The target is the DUF6795 domain-containing protein from Oceanobacter mangrovi.

Target sequence: MKAIAVILCLIALSACQEDSVGIIIPERVCLFTGFDARLVEGDKPLANRKLIRTWEIKGREYQDETITDENGNFHFDTIWYNYRVLLEVAFVSYQRIYLDDMSEENQLWGGGKMKKAEFTEFGGKPENVICDILREPENPDFSNDSIWNKCRWNL

Starting binder: MSEAFKLLMRVFKKENPNDFGKFIYEKLKEFLKQGDDFDLEKFKDDLKDYMKKHKKHQKEVQRSFMTFKAMVFQYKGDEGVRRIYEALFAR

Backbone model:
């Protein structure tokens, strides 16, 4: 009797916590939409240049790299993640792309992705993505994901 | 104005003791004072202008802004916070 009552109380406490906390469900989310883009300096393509990409989720930072081709084109794969949602907590994937090294001056792309779907950083599937190191960093779509970047694209 | 909104202001100020944090805190104080007369579109424009002017500290400012957005998202059920939420997350 007493042991059953204690177990029921623990279950009830867990149920109350579950009611006020979101369901733990594994979900496949996009941490960083992939890039098919071109790196330029004004009118000049920047060939054979190293790009360093980082993303951070739940306090852990990850990194990969790519190199532009002879026409300045580069590619990054889309980063997918099995995310466990614990409550309606804000999803944030911190995103950065750097040219050559990870200094502040070399950042081409920076901010946070708060939407889980692919392409939300661009506002849809992008075409003709061009990143120009001479551009001022801007966040043209303030209300979507909060990314300051030197890139432009067509939808 | 709700206790959740006042809590948001205090927590944000404490966790962001930098010039951007002060900027946001002062905007939130204007919101408290002006209520329905607060110009949310100007608020969004002022944020864009601030970020453009502080590009040499991009990592710090970008992270502090994301902290602010995440707190606004977490408290979006509050009526006062919901107006800011809609300004920052609506298209």
């Amino acid at each position: 009797m007493k042991a059953i009552a204690v177990i029921l109380c623990l279950i009830a406490l867990s149920a109350c916590q579950e009611d006020s906390v979101g369901i733990i469900i594994p979900e496949r989310v996009c941490l960083f939409t992939g890039f098919d883009a071109r790196l330029v300096e004004g009118d000049k393509p920047l060939a054979n240049r190293k790009l360093i990409r980082t993303w951070e989720i739940k306090g852990r930072e990850y990194q990969d790299e790519t190199i532009t081709d002879e026409n300045g084109n580069f590619h990054f794969d889309t980063i997918w993640y099995n995310y466990r949602v614990l409550l309606e907590v804000a999803f944030v994937s911190y995103q950065r792309i750097y040219l050559d090294d990870m200094s502040e001056e070399n950042q081409l792309w920076g901010g946070g992705k708060m939407k889980k779907a692919e392409f939300t950083e661009f506002g849809g599937k992008p075409e003709n993505v061009i990143c120009d190191i001479l551009r001022e960093p801007e966040n043209p779509d303030f209300s979507n994901d909060s990314i300051w970047n030197k890139c432009r694209w067509n939808l | 104005m709700s206790e959740a909104f006042k809590l948001l202001m205090r927590v944000f100020k404490k966790e962001n003791p930098n010039d951007f944090g002060k900027f946001i805190y002062e905007k939130l104080k204007e919101f408290l004072k002006q209520g329905d007369d607060f110009d949310l579109e100007k608020f969004k424009d002022d944020l864009k202008d601030y970020m453009k002017k502080h590009k040499k500290h991009q990592k710090e400012v970008q992270r502090s802004f994301m902290t602010f957005k995440a707190m606004v998202f977490q408290y979006k059920g509050d009526e006062g916070v919901r107006r800011i939420y809609e300004a920052l997350f609506a298209r």

Every structure and outcome here is a computed prediction, and no binding has been measured.

## Positions 51 and 88

What does M51I+L88R do to the starting binder? It is predicted to diminish binding sharply, leaving no reliable pose. In the starting binder, M51 in helix 3 rests against target W148, and L88 in helix 5 grazes target F142 and S143. A branched isoleucine or a new charge may suit these aromatic neighbours poorly.

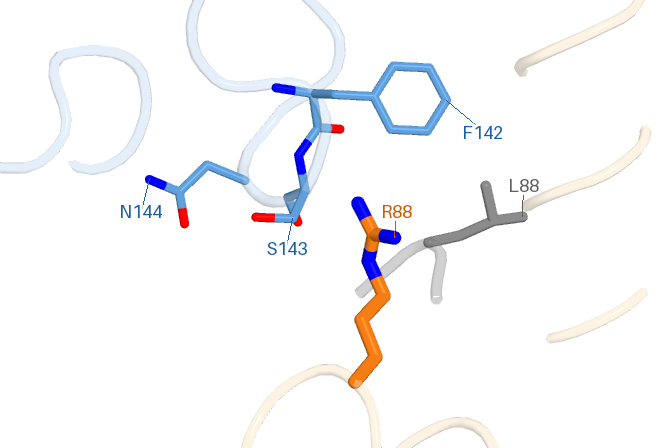
L88R overlaid on the earlier pose, with the old side chain gray, the new one orange and target F142, S143 and N144 blue. Each close-up shows one of several predicted models, with close polar atoms joined by dashes; the text follows the consensus of the predictions, so the two can differ.

## Positions 63 and 88

How does R63Y+L88S fare? This mutant is predicted to bind far more weakly, and its placement is uncertain. Tyrosine cannot keep the salt bridge between R63, in binder helix 4, and target E56, while serine removes hydrophobic bulk from helix 5. Either loss could matter.

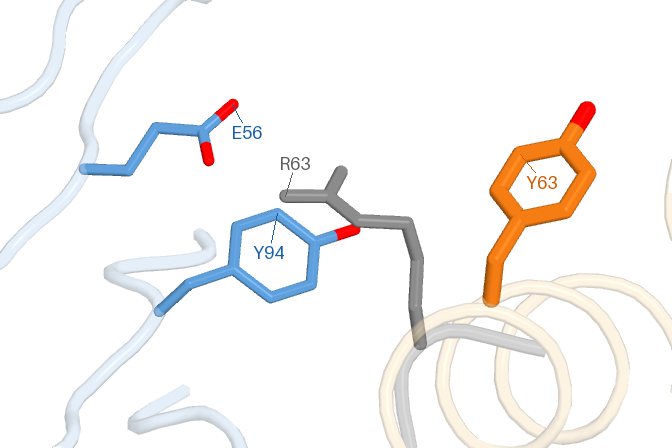
R63Y overlaid on the earlier pose, beside target E56 and Y94.

## Positions 47 and 88

What about L47M+L88I? Predicted binding falls steeply, with no dependable pose. Binder L47, in helix 3, originally packs against target F142, which L88 also brushes. Both replacements remain hydrophobic, so shape may matter, but the contacts do not explain so large a loss.

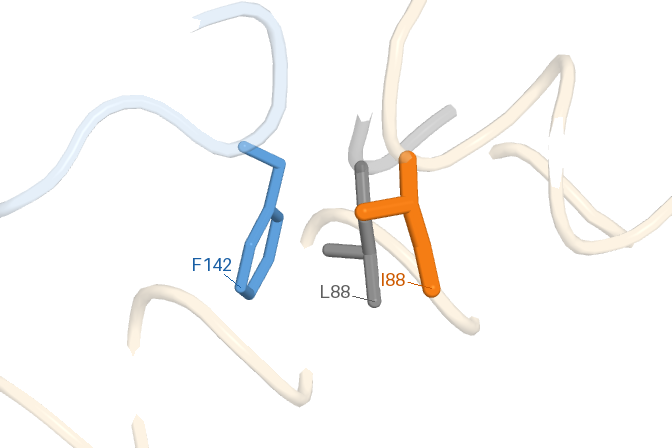
L88I beside target F142.

## Positions 65 and 90

What follows from F65A+A90R? The pair is predicted to diminish binding greatly, and no clear pose emerges. Binder F65, in helix 4, lies against target F142, S146 and W148, whereas loop residue A90 only skims target S143. Losing the aromatic ring is a plausible cause, though it is not tested alone.

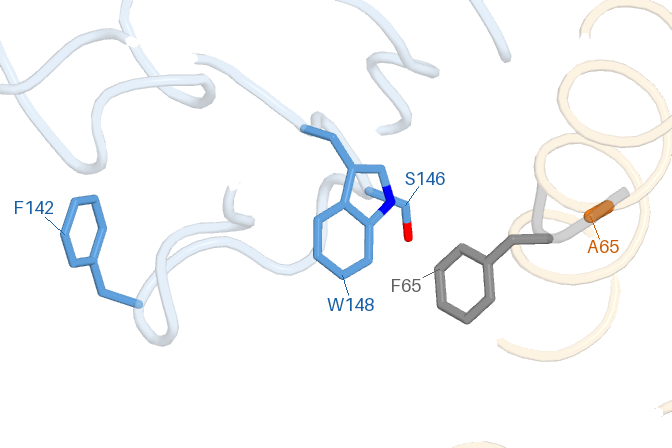
F65A among target F142, S146 and W148.

## Positions 58 and 65

How does Q58S+F65V compare with the start? It is predicted to bind much more weakly and cannot be placed reliably. Both helix 4 side chains shrink: serine may not reach target Q107 as Q58 does, and valine probably covers less of target F142 and W148 than phenylalanine.

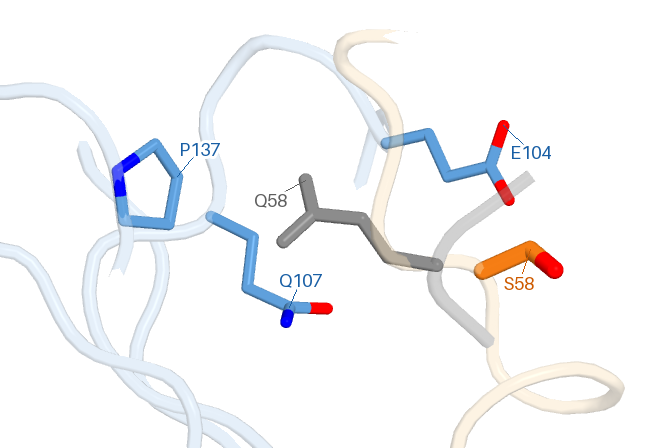
Q58S near target E104, Q107 and P137.

## Positions 58 and 69

What happens with Q58H+K69F? A large loss of binding is predicted, with the pose unresolved. Binder K69, in helix 4, packs against target M114 and hydrogen-bonds to S146 and the N144 backbone. Phenylalanine cannot make those bonds, and histidine may also disturb the contact with target Q107.

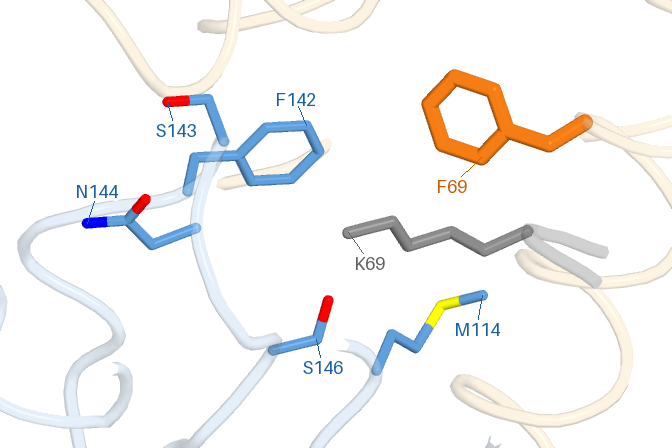
K69F overlaid on the earlier pose, near target M114, N144 and S146.

## Positions 47 and 63

Does L47N+R63Y change anything? It is predicted to diminish binding severely, giving no trustworthy pose. Asparagine puts a polar group where leucine meets target F142, and tyrosine again removes the charge paired with target E56. Their separate effects are unknown.

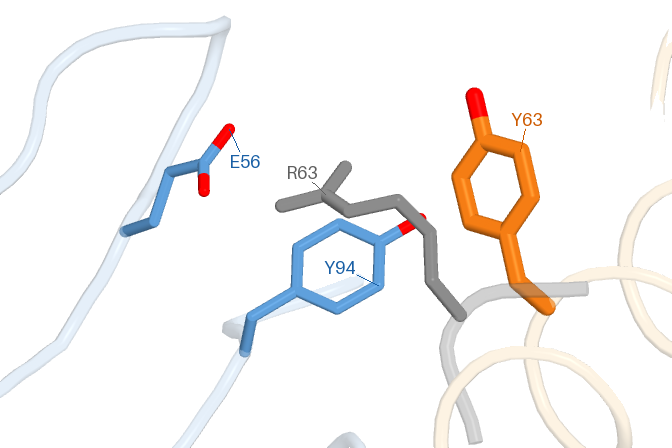
R63Y superimposed on the earlier pose, with target E56 and Y94.

## Positions 62 and 69

What is the effect of Q62Y+K69F? The mutant is predicted to bind far more weakly, without a settled pose. Binder Q62, in helix 4, hydrogen-bonds to target R96 and Q107 while fitting against G110 and W148. Tyrosine may be too bulky there, and K69F removes another hydrogen-bond donor.

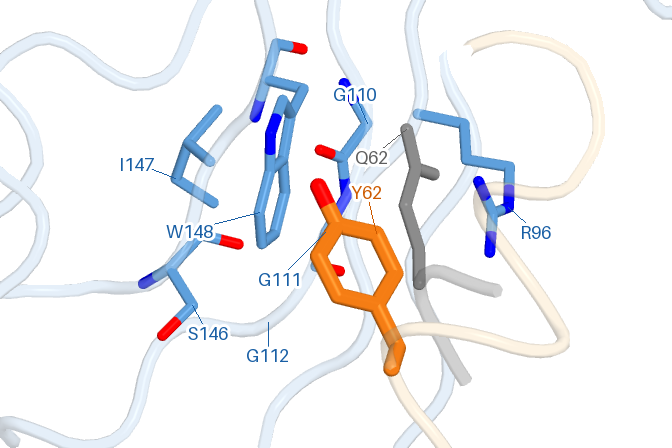
Q62Y overlaid on the earlier pose, among target R96, G110 and W148.

## Positions 58 and 89

Where does Q58H+F89L lead? Modelled binding is much weaker, and the pose is uncertain. Binder Q58 originally meets target Q107, and F89 in helix 5 meets target M114. A rigid histidine or a smaller leucine may fail to reproduce that packing.

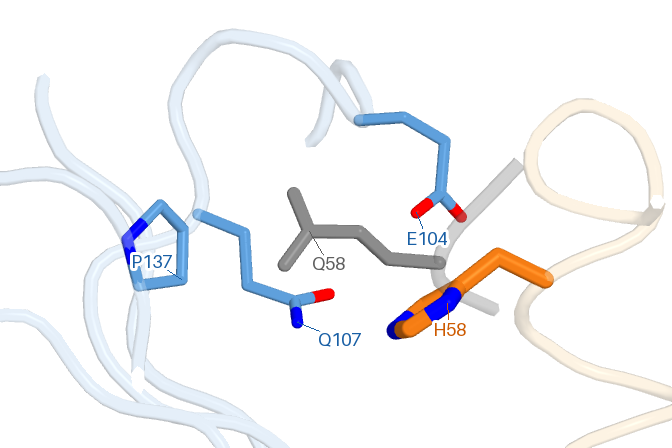
Q58H near target E104, Q107 and P137.

## Positions 66 and 73

How does the binder respond to M66H+F73Y? It is predicted to bind much more weakly, with no convincing pose. In helix 4, M66 lies across target Y94, G112 and M114, and F73 covers target A90 and M114. Both substitutions add polarity, which this largely nonpolar patch may disfavor.

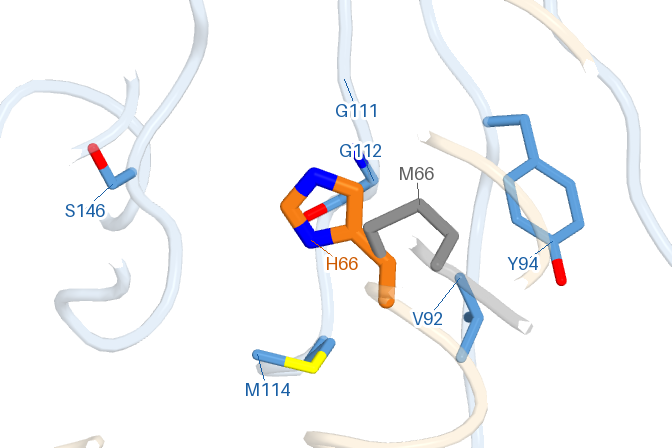
M66H beside target Y94, G112 and M114.

## Positions 59 and 69

What comes of K59W+K69W? The substitutions are predicted to diminish binding drastically, leaving the placement in doubt. Binder K59, in helix 4, bonds to target E104 through its backbone, which tryptophan could in principle retain. Added bulk or the loss of K69's side-chain bonds seems a likelier explanation.

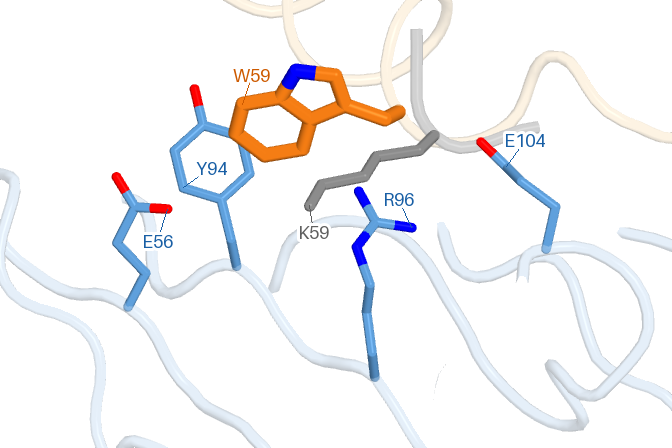
K59W overlaid on the earlier pose, near target E56, Y94, R96 and E104.

## Positions 90 and 91

What does A90H+R91L do at the binder's tail? This mutant is predicted to bind more weakly, so the start remains the running best. R91's salt bridge to target D141 disappears, and H90 and L91 only brush target D141 and N139, respectively. Binder K44 loses target F142, and K55 loses its links to target E136 and P137. New contacts from binder T67 and A70 apparently do not compensate.

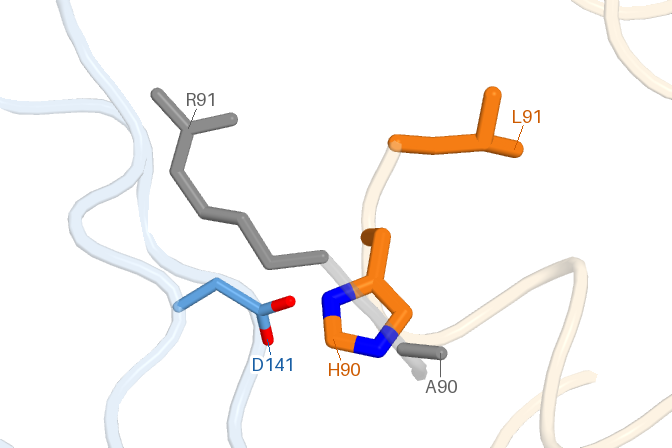
A90H+R91L near target D141, with the old binder overlaid on the new pose.

## Positions 70 and 74

How does A70R+Q74E fare in helix 4? It is predicted to boost binding and becomes the running best. Binder A70 hardly reaches target V92 and M114, whereas the longer R70 packs against target A90 and V92. Position 74 makes no steady contact before or after, which points toward the arginine without isolating it. The gain comes although binder K69 loses its bond to target N144 and binder R63 sits near the like charge of target R96.

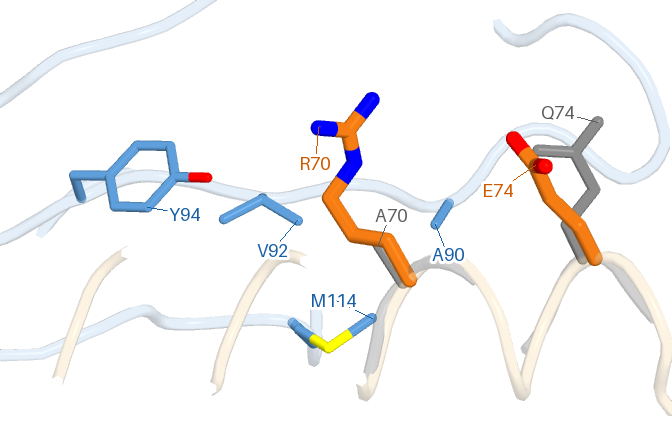
A70R+Q74E with target A90, V92, Y94 and M114.

## Positions 59 and 67

What happens when K59R+T67D is added? The mutant is predicted to bind more tightly, and both substitutions are carried forward. In the running best, K59 sits near the positive charge of target R96. R59 keeps the backbone bond to target E104 and adds a salt bridge to it, packing against Y98 and hydrogen bonds to R96 and the M102 backbone. Arginine's broad guanidinium group may reach more partners than lysine's amine.

Further along helix 4, D67 hydrogen-bonds to target Y94, where threonine has no steady contact, so either substitution may contribute. Binder K69 regains its bond to target N144, while binder L47 leaves target F142.

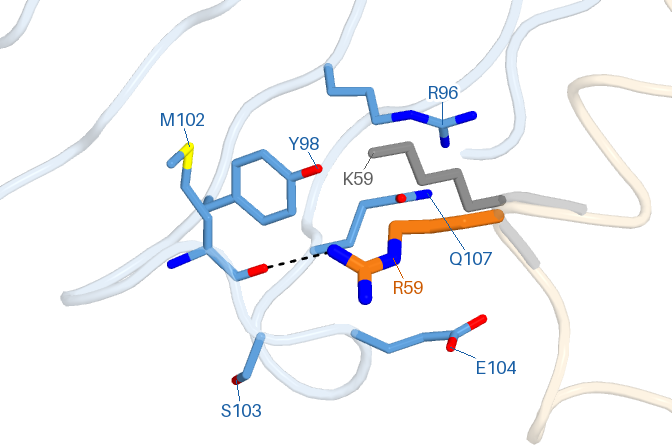
K59R among target R96, Y98, M102 and E104.

## Positions 58 and 91

How does Q58P+R91K compare with the running best? Predicted binding is essentially unchanged, and the pair is not kept. Proline gives up Q58's hydrogen bonds to target E104 but packs against E104 and Q107, perhaps an even trade. Binder R91 is by now only in glancing contact, so lysine probably has little to lose.

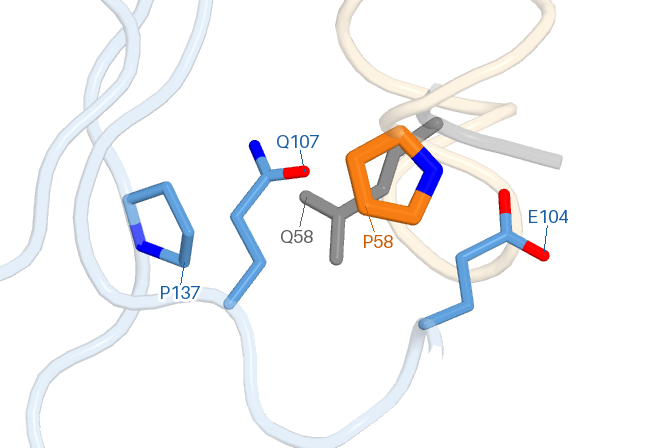
Q58P beside target E104, Q107 and P137.

## Positions 58 and 66

And Q58P+M66T? This pair is predicted to diminish binding and is set aside. P58 still packs against target E104. T66 keeps target Y94 and G112 and bonds to the G112 backbone, but it loses target M114, as does binder F89. Since Q58P is tolerated in the previous mutant, the short threonine is the likelier cause, though neither is tested alone.

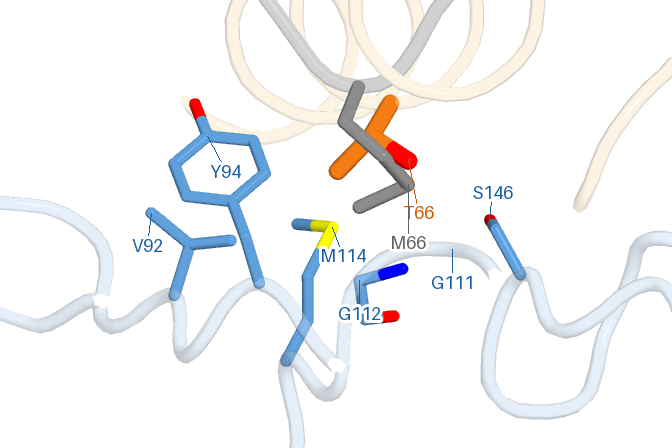
M66T with target Y94, G112 and M114.

## Positions 67 and 89

What does D67S+F89Y bring? It is predicted to bind far more weakly, so the running best stands. S67 only grazes target Y94, losing aspartate's hydrogen bond, and binder Q58 loses its bond to the target's E104 backbone. Y89 still rests on target M114. These modest changes only partly explain the size of the drop.

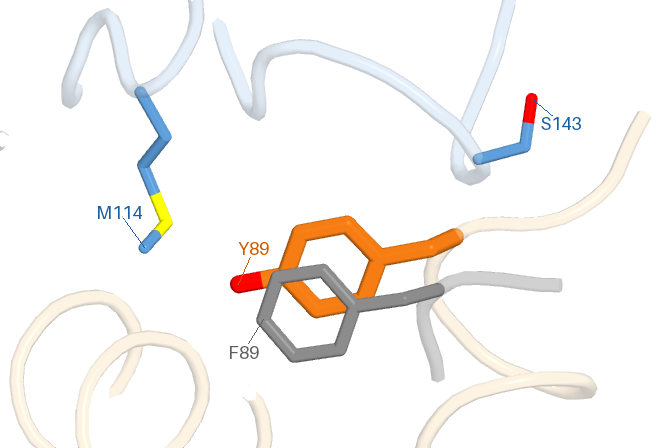
F89Y beside target M114 and S143.

## The resulting design

Which design is best overall? The one carrying K59R+T67D+A70R+Q74E is predicted to bind far more tightly than the start, with a confidently modelled interface.

Final binder: MSEAFKLLMRVFKKENPNDFGKFIYEKLKEFLKQGDDFDLEKFKDDLKDYMKKHKKHQREVQRSFMDFKRMVFEYKGDEGVRRIYEALFAR

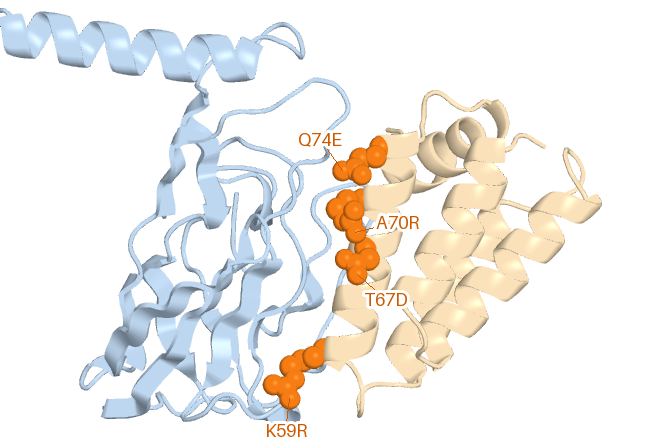
The final complex, with the target pale blue, the binder pale orange and the side chains of K59R+T67D+A70R+Q74E as orange spheres.

What does this target want from a binder? The predictions favor an interface carried by helix 4, with nonpolar side chains at its centre: F65 on target F142, M66 across target Y94, G112 and M114, and F73 on target A90. From the neighbouring helices, M51 covers target W148, F89 covers target M114, and K44, K48 and L88 meet target F142.

Around that centre they favor matched polar partners: arginine at 59 for target E104, glutamine at 62 for target R96 and Q107, arginine at 63 for target E56, aspartate at 67 for target Y94, and lysine at 69 for target S146 and the nearby backbone. A long side chain at 70 reaches target A90 and V92, and in the final complex E74 also bonds to the target's A90 backbone.

The predictions disfavor mutants that shrink F65, put polar residues at 66, place aromatic rings at 62, 63 or 69, or replace L88 or F89. Because every mutant changes two positions, these preferences are inferred from pairs of substitutions.